User: The target is a bacterial UBC core domain-containing protein: MTPVIEKAIADIRSSFPECQVDAEPDGSSGAHVMVREMPLGPPYAQQTIWVGFQITFQYPYADVYPHFTCADLKRADGRALGEGLAPASHRGRPAMQISRRSNKLNPATDTAALKLLKVMQWLRTHP

The starting design is an 88-residue minibinder: NSEEEVIRRLERELMELLDEFERLVEERMRRERKMSKRERKENELKLEYIKEMREIIREGSLNIKELKEAIELIRELIEKIRREMRSQ

Structure prediction before any mutation:
């Protein structure tokens, strides 16, 4: 992992102290990151989820995108999930893809931790 | 084999682009002694990225797809800084 990616992972741990954050090398100086026990709750049925993503060696000049979560993500009321959520595969397992590209990426300030905060805020407010 | 030859060619091309990008960043920093704190940070980030990228290339850890993506990124960064320098 590059030093800037190591810092990004440390920032994620600091920003989500209630979560279990696992990171491993991706084989190309980037990282595969898994954030477990991420709080979710209503309107979703799950109280916690996992969130997985890759931080590539092009970080911070590449967006951290997309994110993945539990394949069985569902609303408690049984309604269909909103736009931006679609079935996919993540690292050989079924998953739900969360598709939230950054507009006007700023490499100096748009950290992976900030991106994850934005993705989670979006997920909680746009089911 | 031909895959290894393609990789070496792309690595060489990427190193040449990194050299050009570094020259441009250093020239910009010389021309503007009183650049904003944000602009200085952005240029320092570019220099650190160039250093890290050279190390990744020397390790030989990038495949053809990743090398092509890096080349495209560095070309975009070069074009962007050239435009910015023309407007100053």
């Amino acid at each position: 992992m590059t030093p800037v990616i190591e810092k990004a992972i440390a920032d994620i741990r600091s920003s989500f102290p209630e979560c279990q954050v696992d990171a491993e090398p991706d084989g190309s100086s980037g990282a595969h990151v898994m954030v477990r026990e991420m709080p979710l709750g209503p309107p979703y049925a799950q109280q916690t989820i996992w969130v997985g993503f890759q931080i590539t060696f092009q970080y911070p000049y590449a967006d951290v995108y997309p994110h993945f979560t539990c394949a069985d993500l569902k609303r408690a009321d049984g309604r269909a999930l909103g736009e931006g959520l679609a079935p996919a595969s993540h690292r050989g397992r079924p998953a739900m893809q969360i598709s939230r590209r950054s507009n006007k990426l700023n490499p100096a300030t748009d950290t992976a931790a900030l991106k994850l905060l934005k993705v989670m805020q979006w997920l909680r407010t746009h089911p | 084999n031909s895959e290894e030859e393609v990789i070496r060619r792309l690595e060489r091309e990427l190193m040449e682009l990194l050299d050009e990008f570094e020259r441009l960043v250093e020239e910009r920093m010389r021309r503007e002694r009183k650049m904003s704190k944000r602009e200085r940070k952005e240029n320092e980030l570019k220099l650190e990225y160039i250093k890290e990228m050279r190390e990744i290339i020397r390790e030989g850890s990038l495949n053809i797809k990743e090398l092509k993506e890096a080349i495209e990124l560095i070309r975009e960064l070069i074009e962007k800084i050239r435009r910015e320098m023309r407007s100053q």

Where do they meet?

Advisor: Mostly on the target's loops. Binder helices 2 and 3 gather around two target aromatics: Met53, Ile56, Ala70 and the connecting loop's Leu62 contact Phe57, while Leu45, Tyr49, Leu73 and Leu77 contact Tyr61. Binder Glu66 hydrogen-bonds to target Ser28, and binder Glu52 rests against target Pro3. All structures and binding effects here are computed predictions, not measurements.

User: Call the best design so far the parent. Binder Arg38 grazes target Asn106, and Leu62 leans on target Phe57. Arginine 38 to valine plus leucine 62 to methionine: good idea or bad idea for binding?

Advisor: Bad idea; predicted binding drops, and no reliable bound arrangement emerges. Flexible methionine may fit the ring less snugly than branched leucine, but either swap could be responsible.

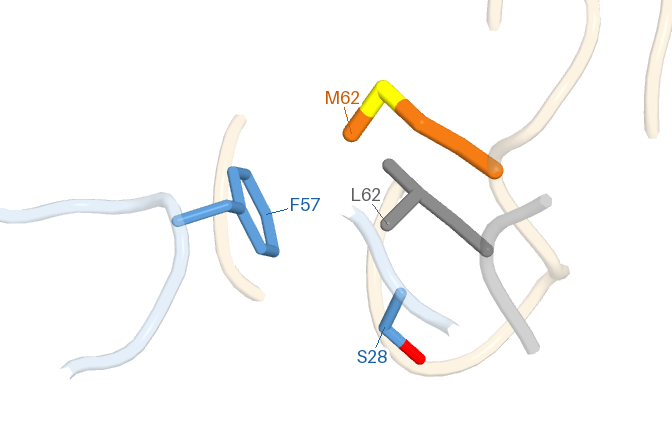
Leucine 62 to methionine near target Ser28 and Phe57, with the old side chain gray, the new one orange and target residues blue. Throughout, dashed lines are the polar contacts of just the one model drawn; a bond that most other predictions lack is treated as absent in the text.

User: Binder Ser61, in the loop, skims target Gly27, Ser28 and Ser29. How would serine 61 to lysine change the interaction?

Advisor: It likely wouldn't change it, by the prediction, so the parent stays. Lysine skims the same residues, probably leaving its charge in water.

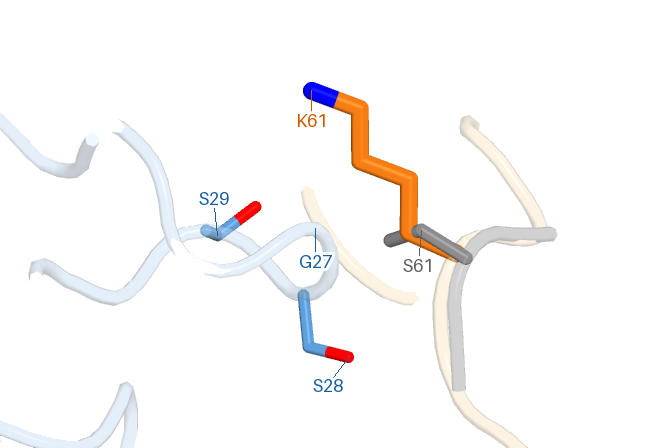
Serine 61 to lysine beside target Gly27, Ser28 and Ser29.

User: Binder Ile56 sits against target Thr2, Ser29 and Phe57. True or false: with isoleucine 56 to histidine, the design no longer binds as well as the parent.

Advisor: True, it is predicted to bind less well, and its placement becomes uncertain. A polar, flat imidazole may be a poor substitute for branched hydrocarbon beside Phe57.

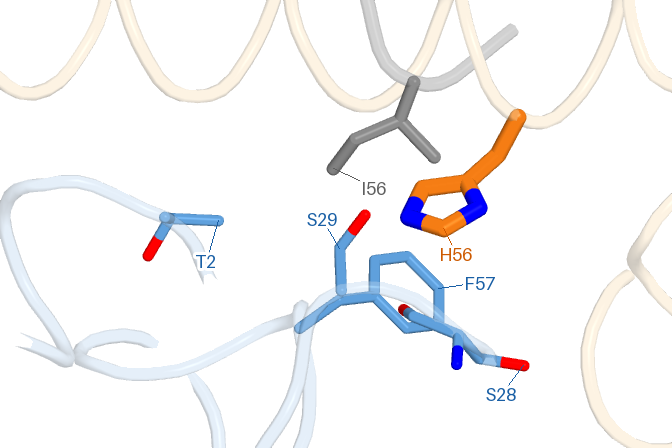
Isoleucine 56 to histidine among target Thr2, Ser28, Ser29 and Phe57.

User: Leu77, on binder helix 3, contacts target Tyr61. Is leucine 77 to phenylalanine a good idea or a bad one?

Advisor: A bad one; modelled binding drops. There is no dependable complex to inspect, but the rigid ring may need more room than leucine's spot allows.

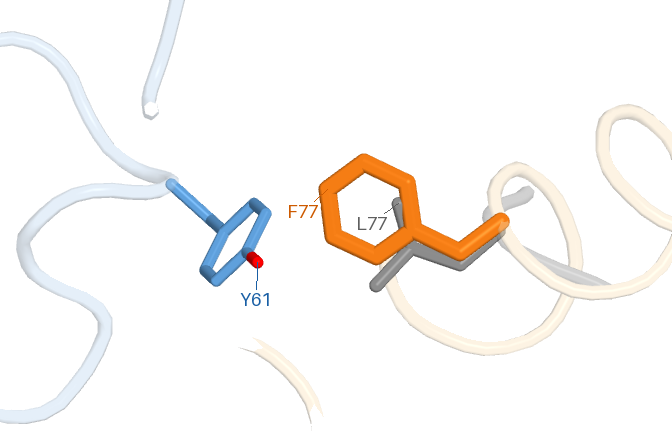
Leucine 77 to phenylalanine beside target Tyr61.

User: On the same helix, Glu69 brushes target Gln58. How would glutamate 69 to histidine change the interaction?

Advisor: It is expected to weaken it, leaving no clear docking position. So light a contact hardly explains that, though losing the negative charge might matter.

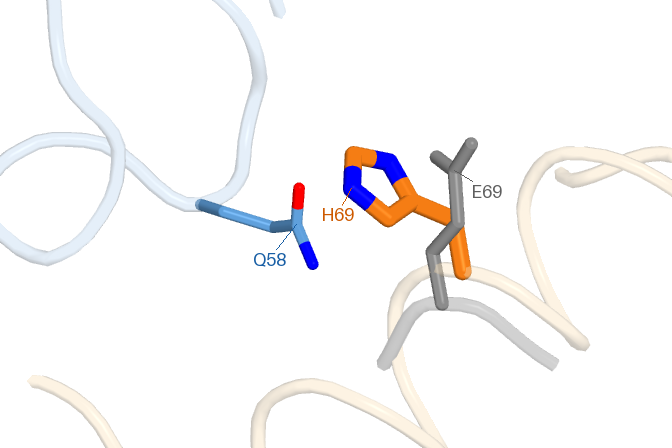
Glutamate 69 to histidine near target Gln58.

User: Next door, binder Ala70 lies against target Phe57. True or false: alanine 70 to asparagine leaves binding poorer than the parent's.

Advisor: True, computed binding is poorer, and the binder cannot be placed with confidence. This spot probably suits a small nonpolar methyl better than a larger amide that needs hydrogen-bond partners.

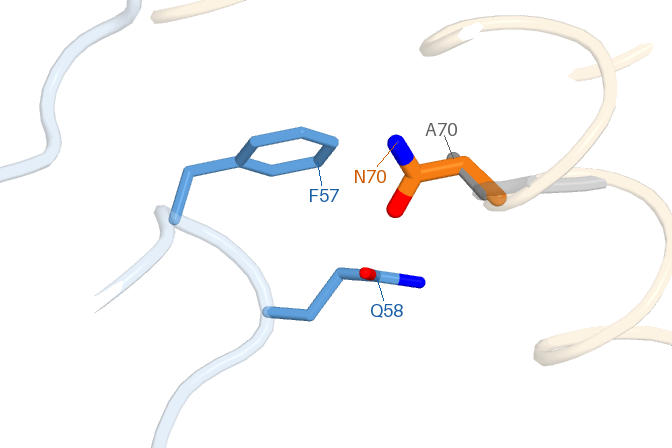
Alanine 70 to asparagine, overlaid on the parent's pose, with target Phe57 and Gln58.

User: Tyr49, on binder helix 2, presses against target Gln58 and Tyr61. Tyrosine 49 to phenylalanine: good idea or bad?

Advisor: Good idea; predicted affinity rises sharply, and this becomes the parent. Phenylalanine keeps the same partners. Only the hydroxyl is gone, so the likely gain comes from no longer stripping water from a polar group that gets little in return.

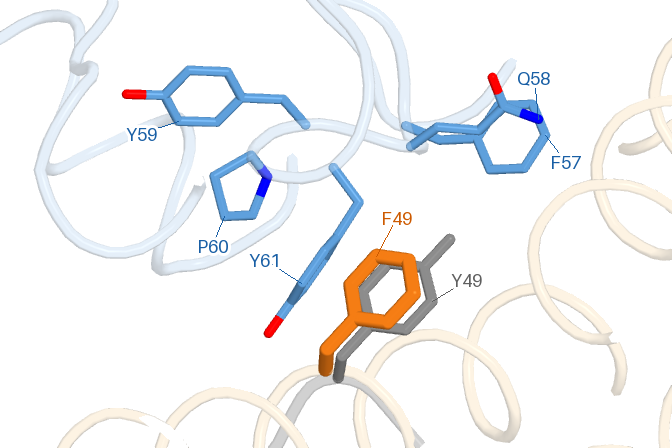
Tyrosine 49 to phenylalanine beside the target stretch from Phe57 to Tyr61.

User: In this parent, binder Glu69 has a backbone hydrogen bond with target Gln58. How would glutamate 69 to glutamine change the interaction?

Advisor: It would weaken it greatly, according to the prediction. The hydrogen bond survives, so the contacts don't explain the loss. Glutamine is similar in shape but neutral, which suggests, as histidine does, that the charge matters.

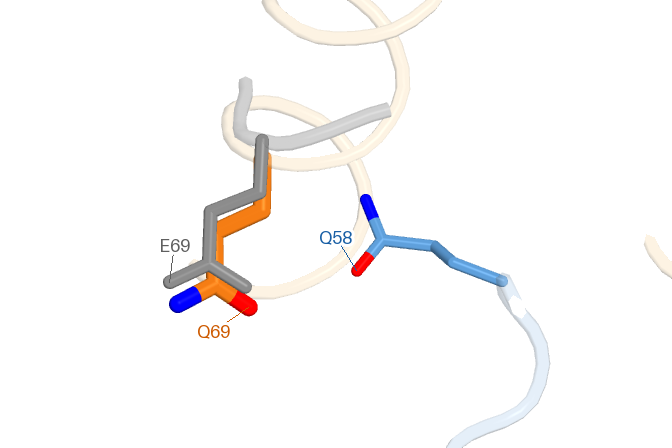
Glutamate 69 to glutamine near target Gln58.

User: Binder Asn1 has no lasting target contact, and Lys46, on helix 2, just reaches target Tyr61. True or false: asparagine 1 to serine plus lysine 46 to alanine binds less well than the parent.

Advisor: True, modelled binding falls. Ser1 stays clear of the target, and Ala46 still grazes Tyr61. Losing lysine's long chain near that ring is a plausible cause, but this step doesn't separate the swaps.

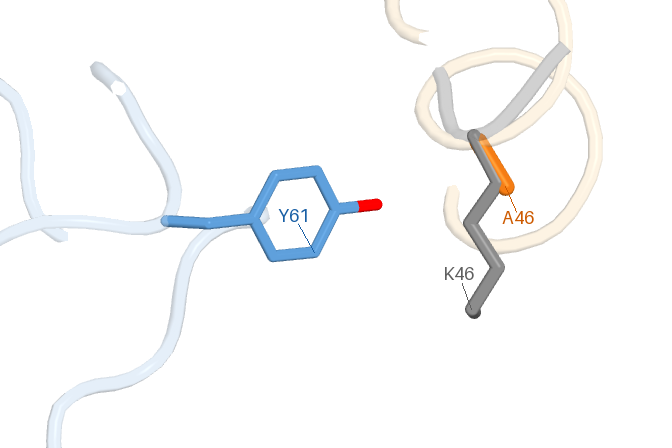
Lysine 46 to alanine near target Tyr61.

User: Leu45, on binder helix 2, nestles among target Pro60, Tyr61, Pro107 and Ala108. Leucine 45 to isoleucine: good idea or bad?

Advisor: Neither, really. Predicted binding holds steady, and the parent keeps leucine. Isoleucine retains Tyr61 and Ala108 but lets go of the prolines, while binder Glu52 picks up target Val4, perhaps compensating.

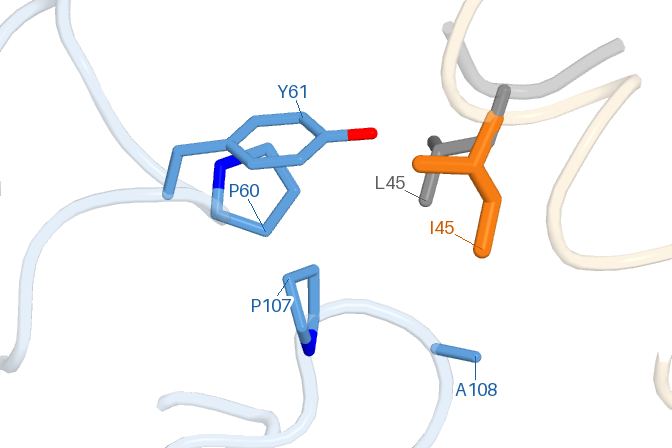
Leucine 45 to isoleucine among target Pro60, Tyr61, Pro107 and Ala108.

User: With binder Leu45 in that patch and Glu69 bonded to target Gln58, how would combining leucine 45 to isoleucine with glutamate 69 to glutamine change things?

Advisor: It would weaken predicted binding. Ile45 again loses the prolines and Gln69 keeps the backbone bond, while binder Glu52 and Ile56 gain target Val4 and Thr2, respectively. Given the single swaps, glutamine is the likely liability.

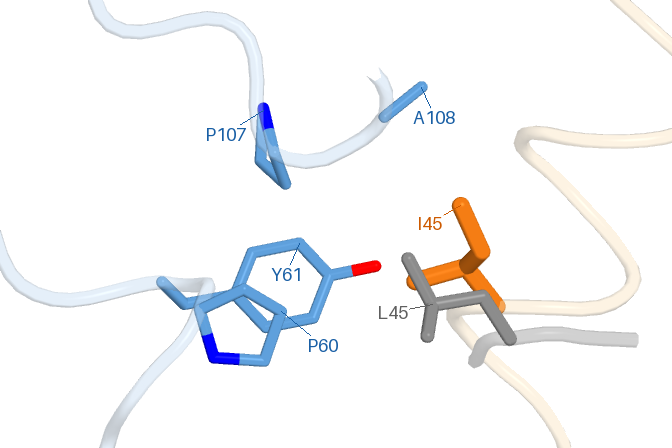
Leucine 45 to isoleucine in the paired swap, with target Pro60, Tyr61, Pro107 and Ala108.

User: Glu52, on binder helix 2, rests on target Pro3, and Glu69 has its bond to target Gln58. True or false: glutamate 52 to histidine plus glutamate 69 to methionine falls short of the parent.

Advisor: True, and by a wide predicted margin, with no trustworthy bound structure. Removing both negative charges fits the pattern at position 69, though each swap's share is unknown.

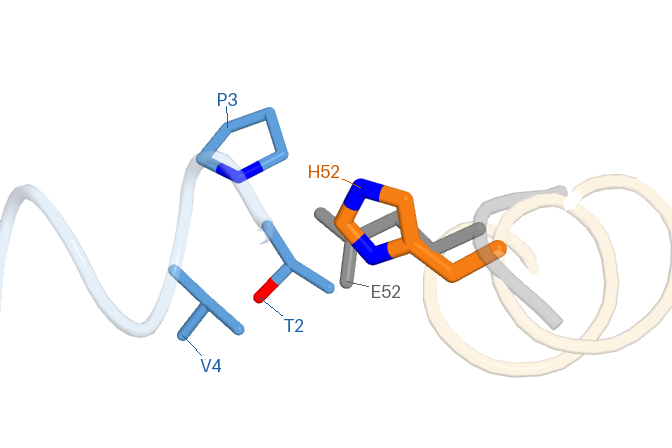
Glutamate 52 to histidine near target Thr2, Pro3 and Val4.

User: Binder Asn1 is off the interface, Ser61 skims target Gly27 through Ser29, and Glu66, on helix 3, bonds to target Ser28 and touches Phe57. Asparagine 1 to serine, serine 61 to lysine and glutamate 66 to aspartate: good idea or bad?

Advisor: Good idea; computed affinity rises, and all three enter the parent. Asp66 keeps both interactions, Lys61 brushes only Gly27, Ser1 stays free, and binder Ile56 gains target Thr2. The shorter acid may hold its hydrogen bond with less loss of flexibility, but its contribution isn't isolated.

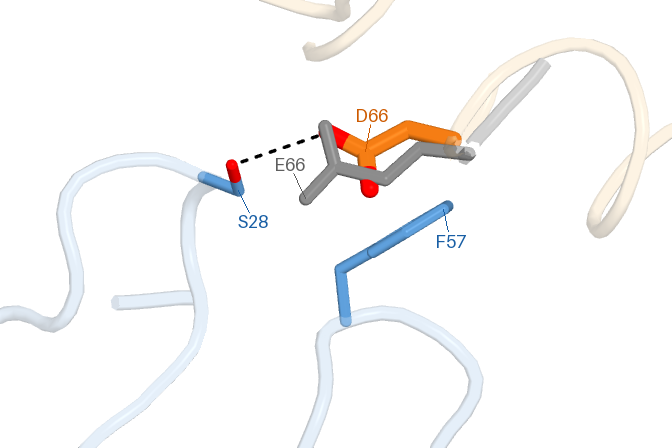
Glutamate 66 to aspartate beside target Ser28 and Phe57.

User: Glu55, on binder helix 2, has no persistent target partner. How would glutamate 55 to lysine change the interaction?

Advisor: It is predicted to strengthen it, so Lys55 joins the parent. Lysine finds no partner either, and binder Ile56 loses target Thr2, so contacts don't account for the gain. The charge reversal might improve longer-range electrostatics or steady the helix.

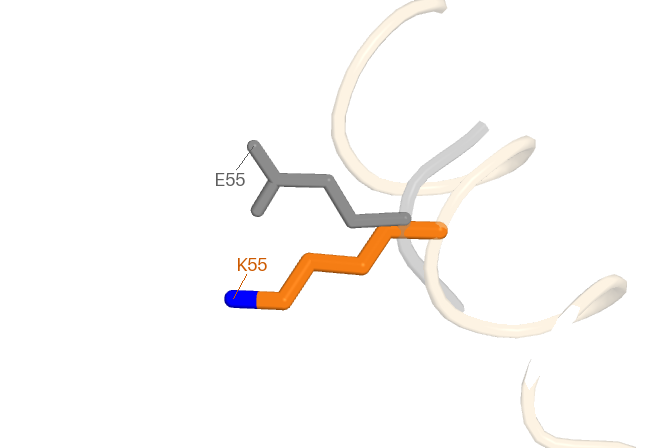
Glutamate 55 to lysine, with no target residue near enough to draw.

User: On that helix, Glu42 lightly touches target Tyr61 and Ala108, and Met53 lies on target Phe57. True or false: glutamate 42 to alanine plus methionine 53 to valine binds less well than the parent.

Advisor: False; it is predicted to bind better, and both swaps carry forward. Val53 still meets Phe57, Ala42 grazes only Tyr61, and binder Lys46 now settles against Tyr61. Smaller side chains may let the helix seat more comfortably, though neither swap can take sole credit.

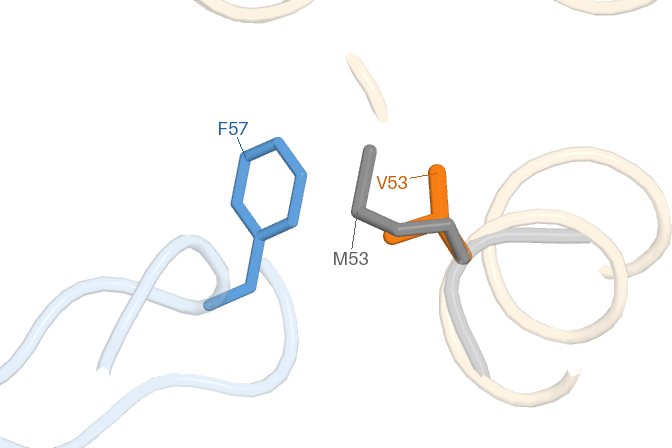
Methionine 53 to valine beside target Phe57.

User: Binder Lys34 sits in a loop without regular target contact. Lysine 34 to arginine: good idea or bad?

Advisor: Neither; expected binding is about the same, and the parent stands. Arginine keeps the positive charge and also stays off the target, which probably explains it.

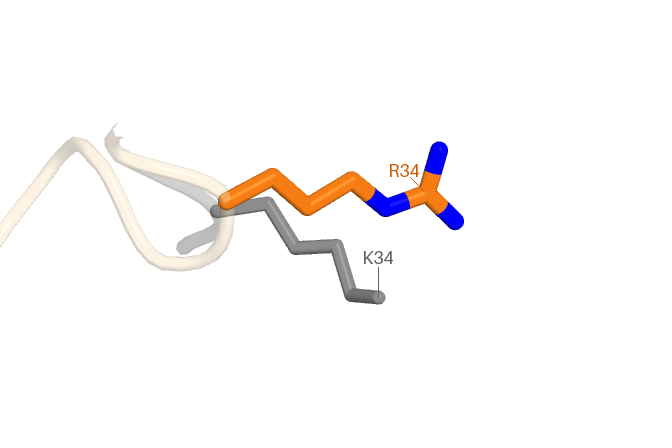
Lysine 34 to arginine, with no target residue within drawing range.

User: Binder Lys61 now grazes target Gly27 and Ser28, and Leu73, on helix 3, fits against target Gln58 and Tyr61. How would lysine 61 to histidine plus leucine 73 to phenylalanine change the interaction?

Advisor: It would severely weaken modelled binding. His61 skims target Gly27 through Ser29, and Phe73 adds target Ala62 to leucine's partners. However, binder Leu45 loses target Tyr61 and Pro107, and binder Asp66 loses target Phe57. The bulkier ring may wedge the surfaces apart, although histidine could contribute.

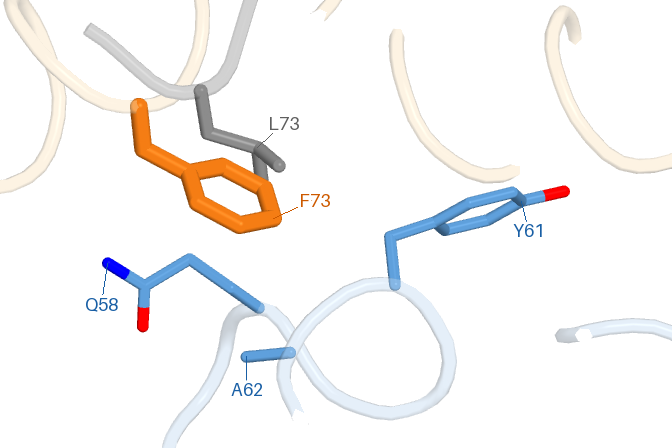
Leucine 73 to phenylalanine among target Gln58, Tyr61 and Ala62.

User: Which design comes out best overall?

Advisor: The parent carrying Ser1, Ala42, Phe49, Val53, Lys55, Lys61 and Asp66: SSEEEVIRRLERELMELLDEFERLVEERMRRERKMSKRERKANELKLEFIKEVRKIIREGKLNIKDLKEAIELIRELIEKIRREMRSQ

It is predicted to bind far better than the start, and its interface is modelled with confidence.

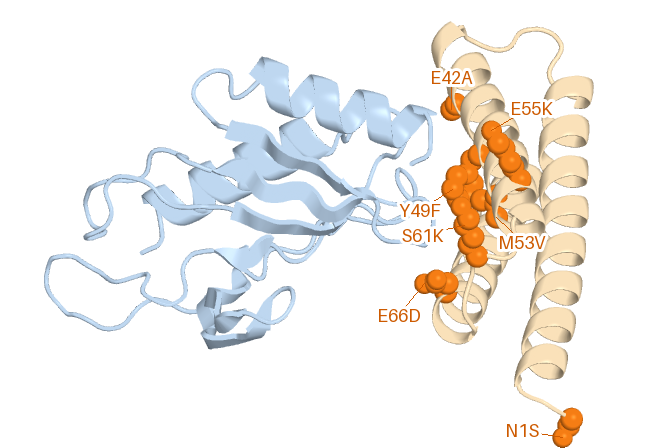
The final complex, with the target pale blue, the binder pale orange and side chains that differ from the start as orange spheres.

User: So what does this target want from a binder?

Advisor: The predictions favor a close-fitting, largely nonpolar face around target Phe57 and Tyr61. Binder Val53, Ile56, Leu62 and small Ala70 surround Phe57. Binder Leu45, Phe49, Leu73 and Leu77 surround Tyr61, joined by Lys46, which also has a backbone hydrogen bond with it. Phenylalanine instead of tyrosine at 49 is the clearest single gain, and 45 tolerates isoleucine.

At the binder's rim, they favor keeping acids: Asp66 bonded to target Ser28, Glu52 against target Pro3, and especially Glu69. Position 55 does better with lysine than glutamate despite lacking direct contact.

They disfavor polar replacements at binder 56 and 70, neutral ones at 69, and phenylalanine at 77 and probably 73. A bulkier side chain can gain a contact while the design as a whole loses predicted affinity.